# Nanobody design review: prefoldin subunit beta

The target is prefoldin subunit beta from a Candidatus Aenigmatarchaeota archaeon.

Target sequence: MSELENLIGHLQMQNQQLQSLMMQKQTLMMQSKEIEKALEHVELATDDIYRSVGPILIKTSASDVKSQLEEEKEELDIKIKTLESQEKRLKDKLKENQEKIQNMMPAGQGG

Starting nanobody, numbered sequentially along the chain: DVQLVESGGGLVQAGGSLGLSCAASGTTFSNSVVGWYRQAPGKQREMVATSLAINLASYADSAKGRFTISRDNAKNTVYLQMNSLKPEDTAVYYCNYRSYSGGKLLADYWGQGTQVTVSS

Computed backbone of the complex, before any changes:
Amino acid sequence: MSELENLIGHLQMQNQQLQSLMMQKQTLMMQSKEIEKALEHVELATDDIYRSVGPILIKTSASDVKSQLEEEKEELDIKIKTLESQEKRLKDKLKENQEKIQNMMPAGQGG
Amino acid sequence: DVQLVESGGGLVQAGGSLGLSCAASGTTFSNSVVGWYRQAPGKQREMVATSLAINLASYADSAKGRFTISRDNAKNTVYLQMNSLKPEDTAVYYCNYRSYSGGKLLADYWGQGTQVTVSS
């Protein structure tokens, strides 16, 4: 395998890794938004709140639900920040490898 | 352009059960407050049950222990299971959708209602 073929293979693998990271980040961001909206709705509630656990309803308080949701959101937001850092590092590595490949393939050279 | 369509109403004897459903089009129930209200003749419309999020709900005292609200966000549908029905539960039942941002009400939609009649 030539050095150029190895670099192209690495670039393709890094692109696949980047897509996986972006999908993970999107899922966590959606979950964080769902929690944010649940927090907003809990603040608006004027009656008793119940959690559903399968067929069972458990009476709870707005303050307990709020504390639990805030903790869950904080954990998600930390994970999102970690994925954003990993995404940035991988994007920088991709740019570096693309420049290496470009320097091995002068303008007009295919393949 | 939200549309809410209730179904499942009808005539039932006291002590019986009835399941209502409400399907939405033009929006998703995800991240919204959806619920059931009712209005008996000559009375004000009152909250029966409200789904605040998946697995989080609030109930009026009159519904507690007898009625259960649930939602299926994938089907954009909210349900009200009514057990141990009483003549006092006779009313038109309305589905309600509300969305908020920053505590501000952005949308407030109602269905046309479904009649529930409980005979003694």

All structures and binding changes here are predicted by a computational model, not measured.

## 1. Leu56 to Val and Ser101 to Ile

With Leu56 to Val and Ser101 to Ile, the candidate is predicted to perform worse against the target than the starting design. Leu56, in CDR2, rests against the target's Ile49, Arg51 and Val65, while Ser101, in CDR3, only grazes the target's Lys37 and Glu40. The shorter valine may not reach its partners, or isoleucine may suit its charged surroundings poorly. The candidate has no reliable pose, so neither idea can be checked, and both mutations are dropped.

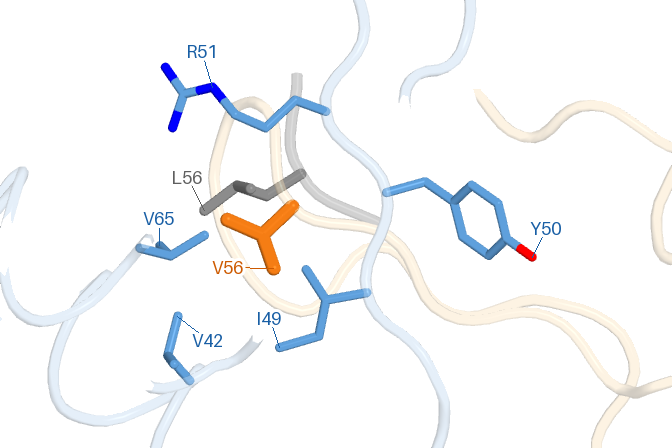
Leu56 to Val, laid onto the earlier pose near the target's Ile49, Arg51 and Val65, with the old side chain gray, the new one orange and target residues blue. Dashes in these pictures mark polar contacts in a single prediction; the text counts only contacts that most of the models share.

## 2. Leu52 to Ser and Gly102 to Leu

The candidate carries Leu52 to Ser and Gly102 to Leu, and the predicted verdict is a loss. The binder's Leu52, in CDR2, lies against the target's His41 and Ile49 and hydrogen-bonds to His41 through its backbone. Gly102, in CDR3, makes a backbone hydrogen bond to the target's Glu40. Serine gives up nonpolar surface, and leucine could restrict a loop that relies on glycine's flexibility. Either might be responsible, as the model cannot place this candidate with confidence. The starting design stays.

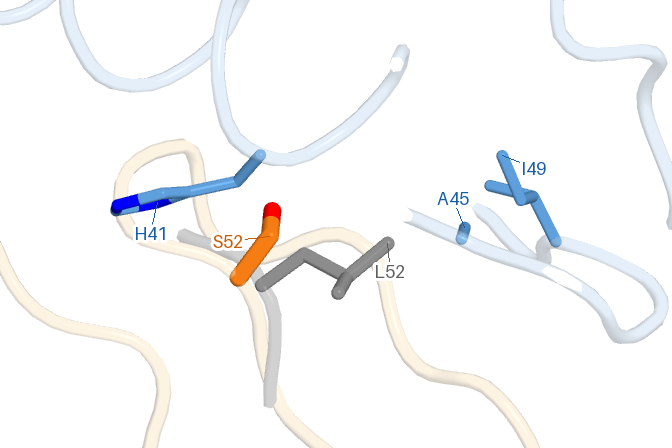
Leu52 to Ser, laid onto the earlier pose near the target's His41, Ala45 and Ile49.

## 3. Phe29 to Ile and Ser58 to Thr

Introducing Phe29 to Ile and Ser58 to Thr raises predicted affinity by a large margin. In CDR2, Ser58 hydrogen-bonds to the backbone of the target's Asp48. Thr58 instead packs against Asp47 and Ile49 in the same target loop, while the binder's framework Met47 loses its contact with Asp47.

Threonine's extra methyl group may fit this loop more snugly. Position 29, in CDR1, makes no lasting target contact with either residue, but it could shape its own loop, so the credit cannot be divided. Both mutations are carried forward.

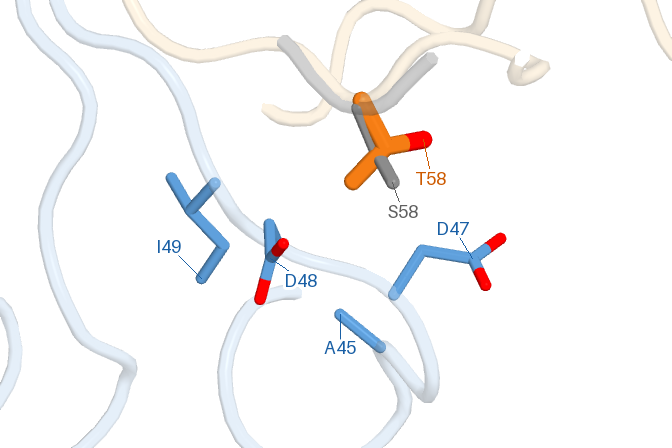
Ser58 to Thr beside the target's Ala45, Asp47, Asp48 and Ile49.

## 4. Ser101 to Asp

The verdict on Ser101 to Asp is improved binding in the model. In the best design so far, Ser101 makes a backbone hydrogen bond to the target's Glu40, and Asp101 does the same, so the contacts do not explain the gain. Aspartate may steady the CDR3 turn or benefit from the target's nearby Lys37, although no salt bridge appears. Asp101 is kept.

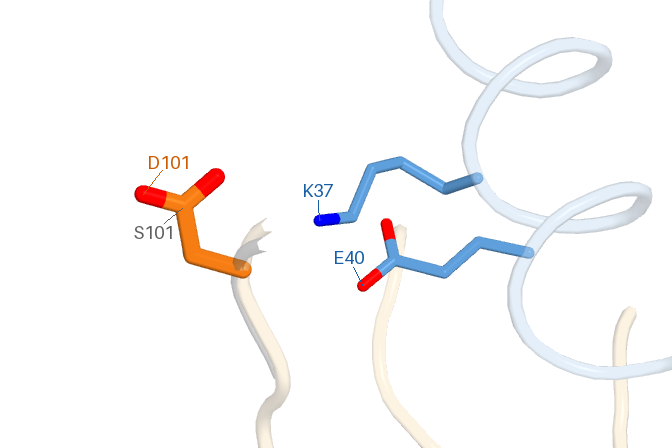
Ser101 to Asp near the target's Lys37 and Glu40.

## 5. Ser30 to Arg and Ala53 to His

The form with Ser30 to Arg and Ala53 to His is predicted to outperform the best design so far. In CDR1, Ser30 has no stable target contact, whereas Arg30 lies against the target's Met30 and Glu34 and forms a salt bridge with Glu34. In CDR2, Ala53 touches only the target's Ala38, and His53 reaches Glu34 as well.

Both larger side chains extend the interface along a target helix, and both can complement an acidic residue. This comparison cannot say which matters more. The pair is carried forward.

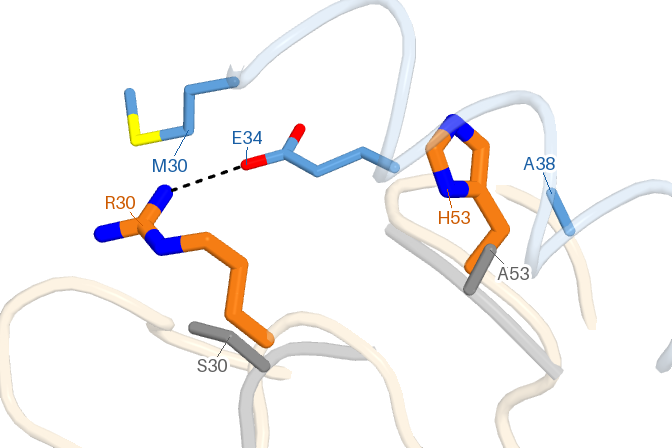
Ser30 to Arg and Ala53 to His beside the target's Met30, Glu34 and Ala38.

## 6. Arg30 to Ser and Ile54 to Thr

For Arg30 to Ser together with Ile54 to Thr, the computed verdict is neutral. Ser30 still touches the target's Glu34, but the salt bridge and the contact with the target's Met30 are gone. Position 54, in CDR2, has no persistent target contact before or after.

Unless Thr54 compensates indirectly, the salt bridge contributes little, which points tentatively to His53 as the more useful mutation in candidate 5. Arg30 and Ile54 remain.

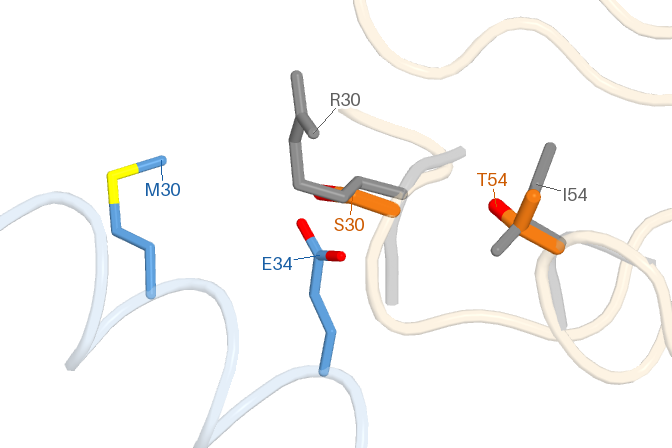
Arg30 to Ser and Ile54 to Thr, shown with the target's Met30 and Glu34.

## 7. His53 to Val

Introducing His53 to Val sharply lowers predicted affinity. Valine keeps the contact with the target's Ala38 but no longer reaches Glu34. The binder's Arg30 also stops packing against Glu34, and new contacts from the binder's Asn31 to Glu34 and from Leu56 to the target's Ile49 do not make up the difference.

This single mutation shows that position 53 matters. A polar ring that spans Ala38 and Glu34 appears to suit the helix better than a short nonpolar side chain. His53 stays.

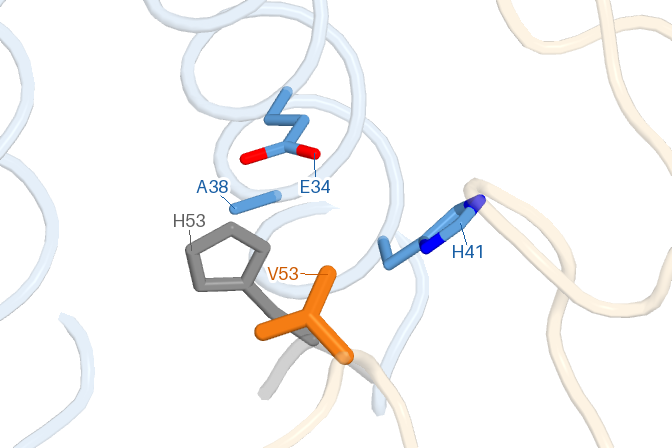
His53 to Val near the target's Glu34, Ala38 and His41.

## 8. Asn55 to Gln and Ala57 to Ser

The predicted verdict on Asn55 to Gln with Ala57 to Ser is essentially unchanged binding. These CDR2 positions pair with a target strand through backbone-to-backbone hydrogen bonds, 55 with the target's Ser52 and 57 with its Tyr50. That pairing survives, although Gln55 lacks asparagine's packing against Ser52. The modest substitutions are probably tolerated because the main chain provides the key contacts. Neither is adopted.

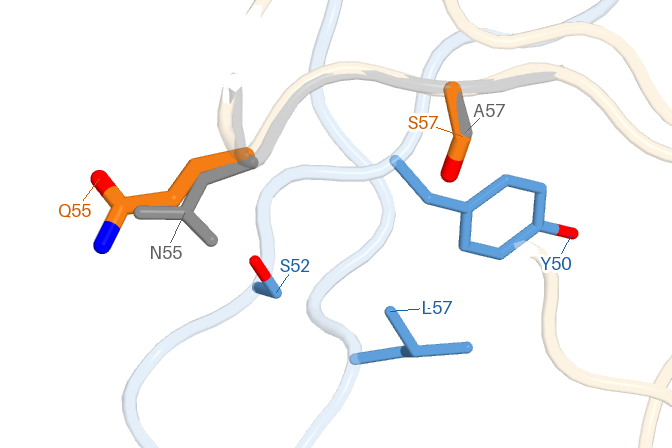
Asn55 to Gln and Ala57 to Ser along the target's Tyr50, Ser52 and Leu57.

## 9. Leu56 to Met

Against the target, the Leu56 to Met form is expected to perform worse than the best design so far. Leucine here contacts the target's Arg51 and Val65. Methionine keeps Val65, gives up Arg51 and picks up Ile49 and Leu69.

Elsewhere, the binder's Arg30 loses its packing against the target's Met30 and Glu34, and Leu52 loses the target's Val42. The target's Asp47 gains a salt bridge with the binder's Lys64 but also comes close to the binder's like-charged Asp61. The longer side chain may shift the whole binder, which suggests that shape matters here as well as hydrophobicity. Leu56 is retained.

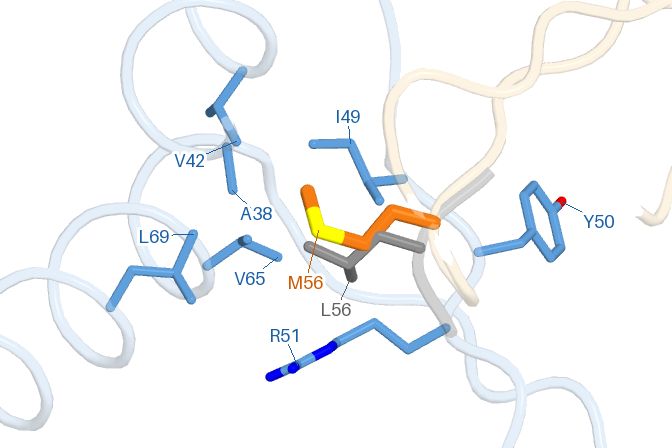
Leu56 to Met among target residues including Ile49, Arg51, Val65 and Leu69.

## 10. Leu56 to Ser and Tyr100 to Ser

Leu56 to Ser is combined with Tyr100 to Ser, and the predicted verdict is a large loss. Leu56 sits against the target's Arg51 and Val65. Tyr100, in CDR3, covers the target's Leu44 and hydrogen-bonds to its Lys37 through the backbone. Small, polar serines would remove packing surface from both loops at once. That is a plausible cause, but no trustworthy pose emerges and the individual effects are unknown. Both mutations are discarded.

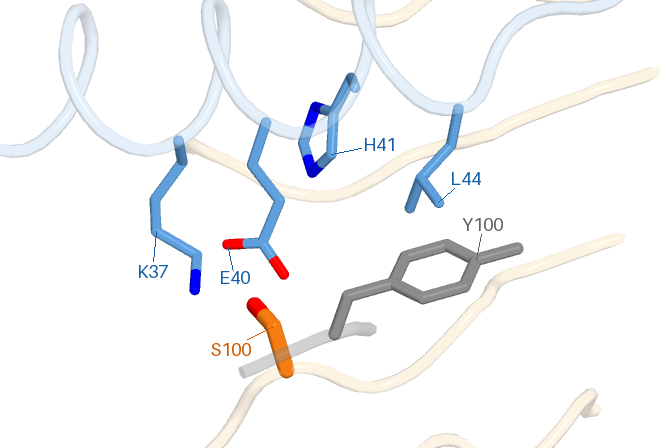
Tyr100 to Ser, laid onto the earlier pose near the target's Lys37, Glu40, His41 and Leu44.

## 11. Tyr59 to Phe

Introducing Tyr59 to Phe leaves predicted affinity about where it is. Both rings pack from CDR2 against the target's Tyr50 and Leu57. The aromatic surface therefore seems to supply the contact, with little help from the hydroxyl. The best design so far keeps Tyr59.

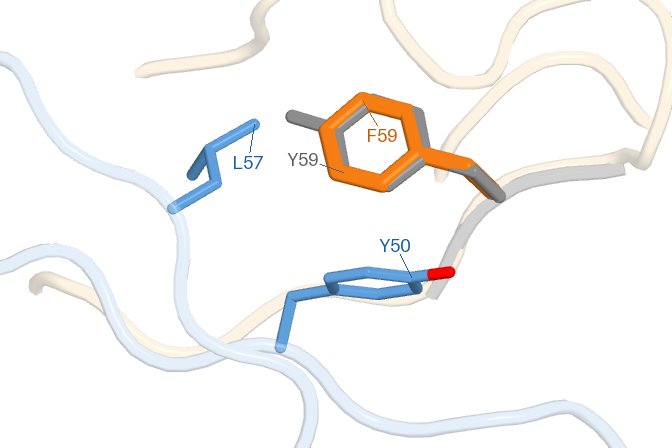
Tyr59 to Phe against the target's Tyr50 and Leu57.

## 12. Val33 to Leu

The verdict on Val33 to Leu is no clear change in modelled binding. Either CDR1 side chain rests on the target's His41, and in this candidate the binder's Leu52 also touches the target's Ala45. There seems to be room for a slightly larger aliphatic residue, but no reward for it. Val33 stays.

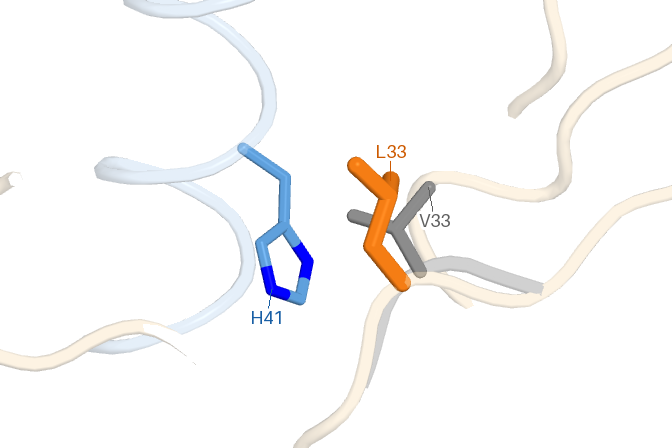
Val33 to Leu beside the target's His41.

## 13. Asn31 to Gly

The Asn31 to Gly form is predicted to perform on a par with the best design so far. Asn31, in CDR1, lies against the target's Lys37, while glycine only brushes Lys37 and His41. Since the side chain can be removed without evident cost, its contact is probably peripheral. The mutation is not carried forward.

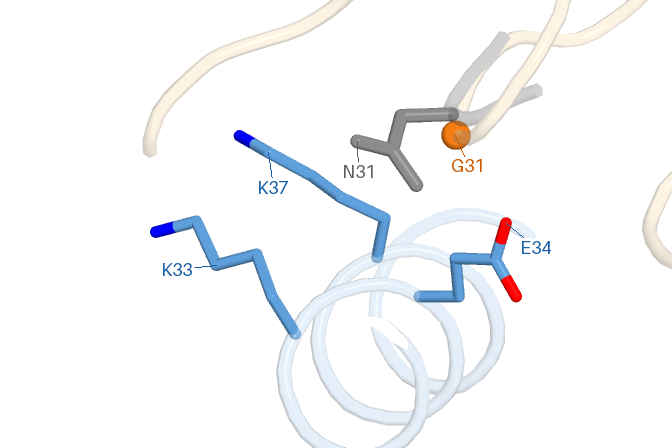
Asn31 to Gly near the target's Lys33, Glu34 and Lys37.

## 14. Arg30 to Tyr and Asp101 to Asn

For Arg30 to Tyr with Asp101 to Asn, the computed verdict is a loss. Tyr30 still packs against the target's Glu34, but it trades the salt bridge for a hydrogen bond and loses the target's Met30. Asn101 lacks the backbone hydrogen bond to the target's Glu40 and makes only glancing contact there and at Lys37.

The binder's Leu56 gains the target's Ile49. However, the binder's Leu52 and Thr58 lose their packing on Val42 and Asp47 respectively, and its Lys64 loses a salt bridge with the target's Asp48. Candidates 4 and 6 make the removal of aspartate a reasonable suspect, though tyrosine's bulk could also disturb the fit. Neither mutation is kept.

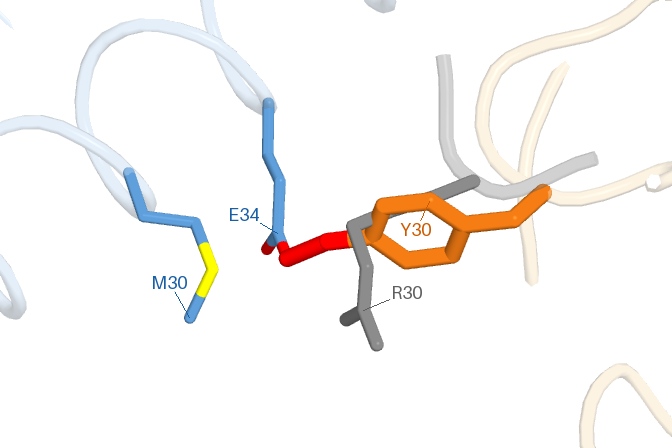
Arg30 to Tyr beside the target's Met30 and Glu34.

## 15. Ser32 to Ala

Introducing Ser32 to Ala keeps predicted affinity at about the same level. This CDR1 position hardly meets the target's His41 in either form. The binder's Asp101 loses its backbone hydrogen bond to the target's Glu40 without apparent penalty, so that bond is unlikely to be the main reason aspartate is favored. Ser32 remains.

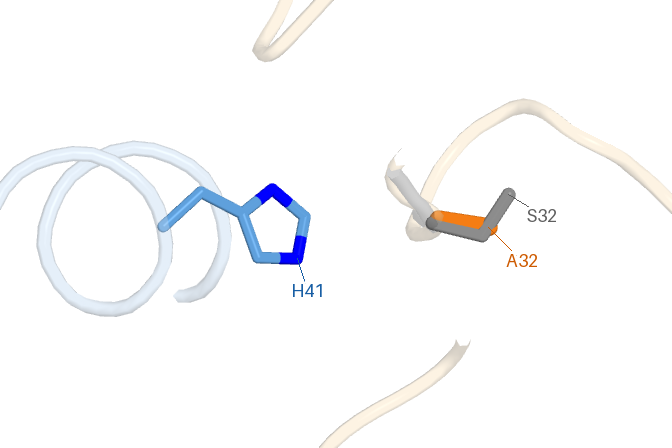
Ser32 to Ala near the target's His41.

## 16. Asn55 to His and Ala57 to Ile

The verdict on Asn55 to His with Ala57 to Ile is greatly reduced binding in the model. The backbone pairing with the target's Ser52 and Tyr50 persists, and His55 replaces asparagine's packing against Ser52 with a further hydrogen bond. These contacts do not account for so large a drop. Since Gln55 and Ser57 are tolerated together, the histidine ring or the branched isoleucine may crowd the strand pairing, but neither is tested alone. Both are dropped.

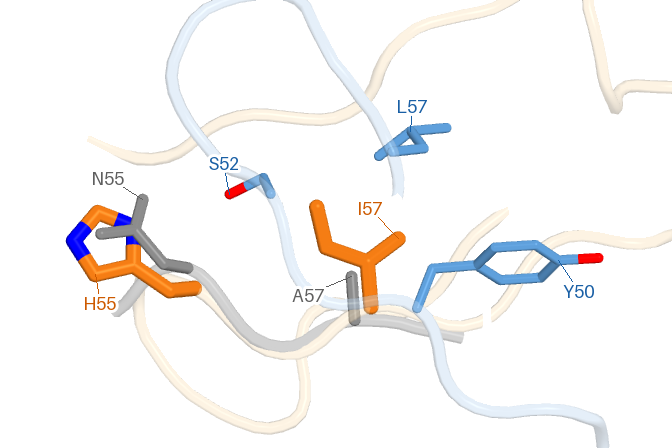
Asn55 to His and Ala57 to Ile along the target's Tyr50, Ser52 and Leu57.

## The best design

Candidate 5 is the best overall, combining Phe29 to Ile, Ser30 to Arg, Ala53 to His, Ser58 to Thr and Ser101 to Asp. It is predicted to bind far better than the starting nanobody, with moderate confidence in the modelled interface.

Final sequence: DVQLVESGGGLVQAGGSLGLSCAASGTTIRNSVVGWYRQAPGKQREMVATSLHINLATYADSAKGRFTISRDNAKNTVYLQMNSLKPEDTAVYYCNYRSYDGGKLLADYWGQGTQVTVSS

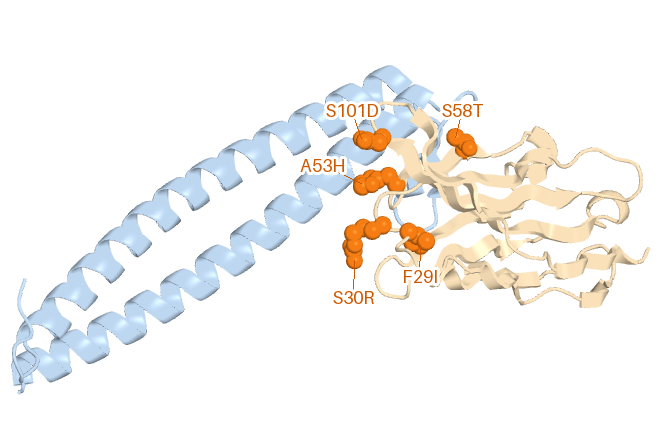
The whole final complex, with the target pale blue, the binder pale orange and the side chains that differ from the start as orange spheres.

## What this target wants from a binder

The predictions favor an interface centered on CDR2. Positions 55 and 57 pair with the target's strand at Ser52 and Tyr50, and accept Asn and Ala or Gln and Ser. Around them, the model prefers histidine at 53 across the target's Glu34 and Ala38, and leucine at 56 against its Arg51 and Val65. Either tyrosine or phenylalanine serves at 59, over the target's Tyr50 and Leu57. Thr58 and Ile29 are favored as a pair.

In CDR3, the predictions favor aspartate at 101, within a stretch whose backbone hydrogen-bonds to the target's Lys37 and Glu40. Tyr100, Gly102 and CDR2's Leu52 are worth preserving, although the evidence for each comes only from double mutants. CDR1 positions 30 to 33 look more forgiving, and even the Arg30 salt bridge appears optional.

The model disfavors valine at 53, methionine at 56, His55 together with Ile57, and Tyr30 together with Asn101. It also disfavors every combination tried that shrinks Leu52, Leu56 or Tyr100.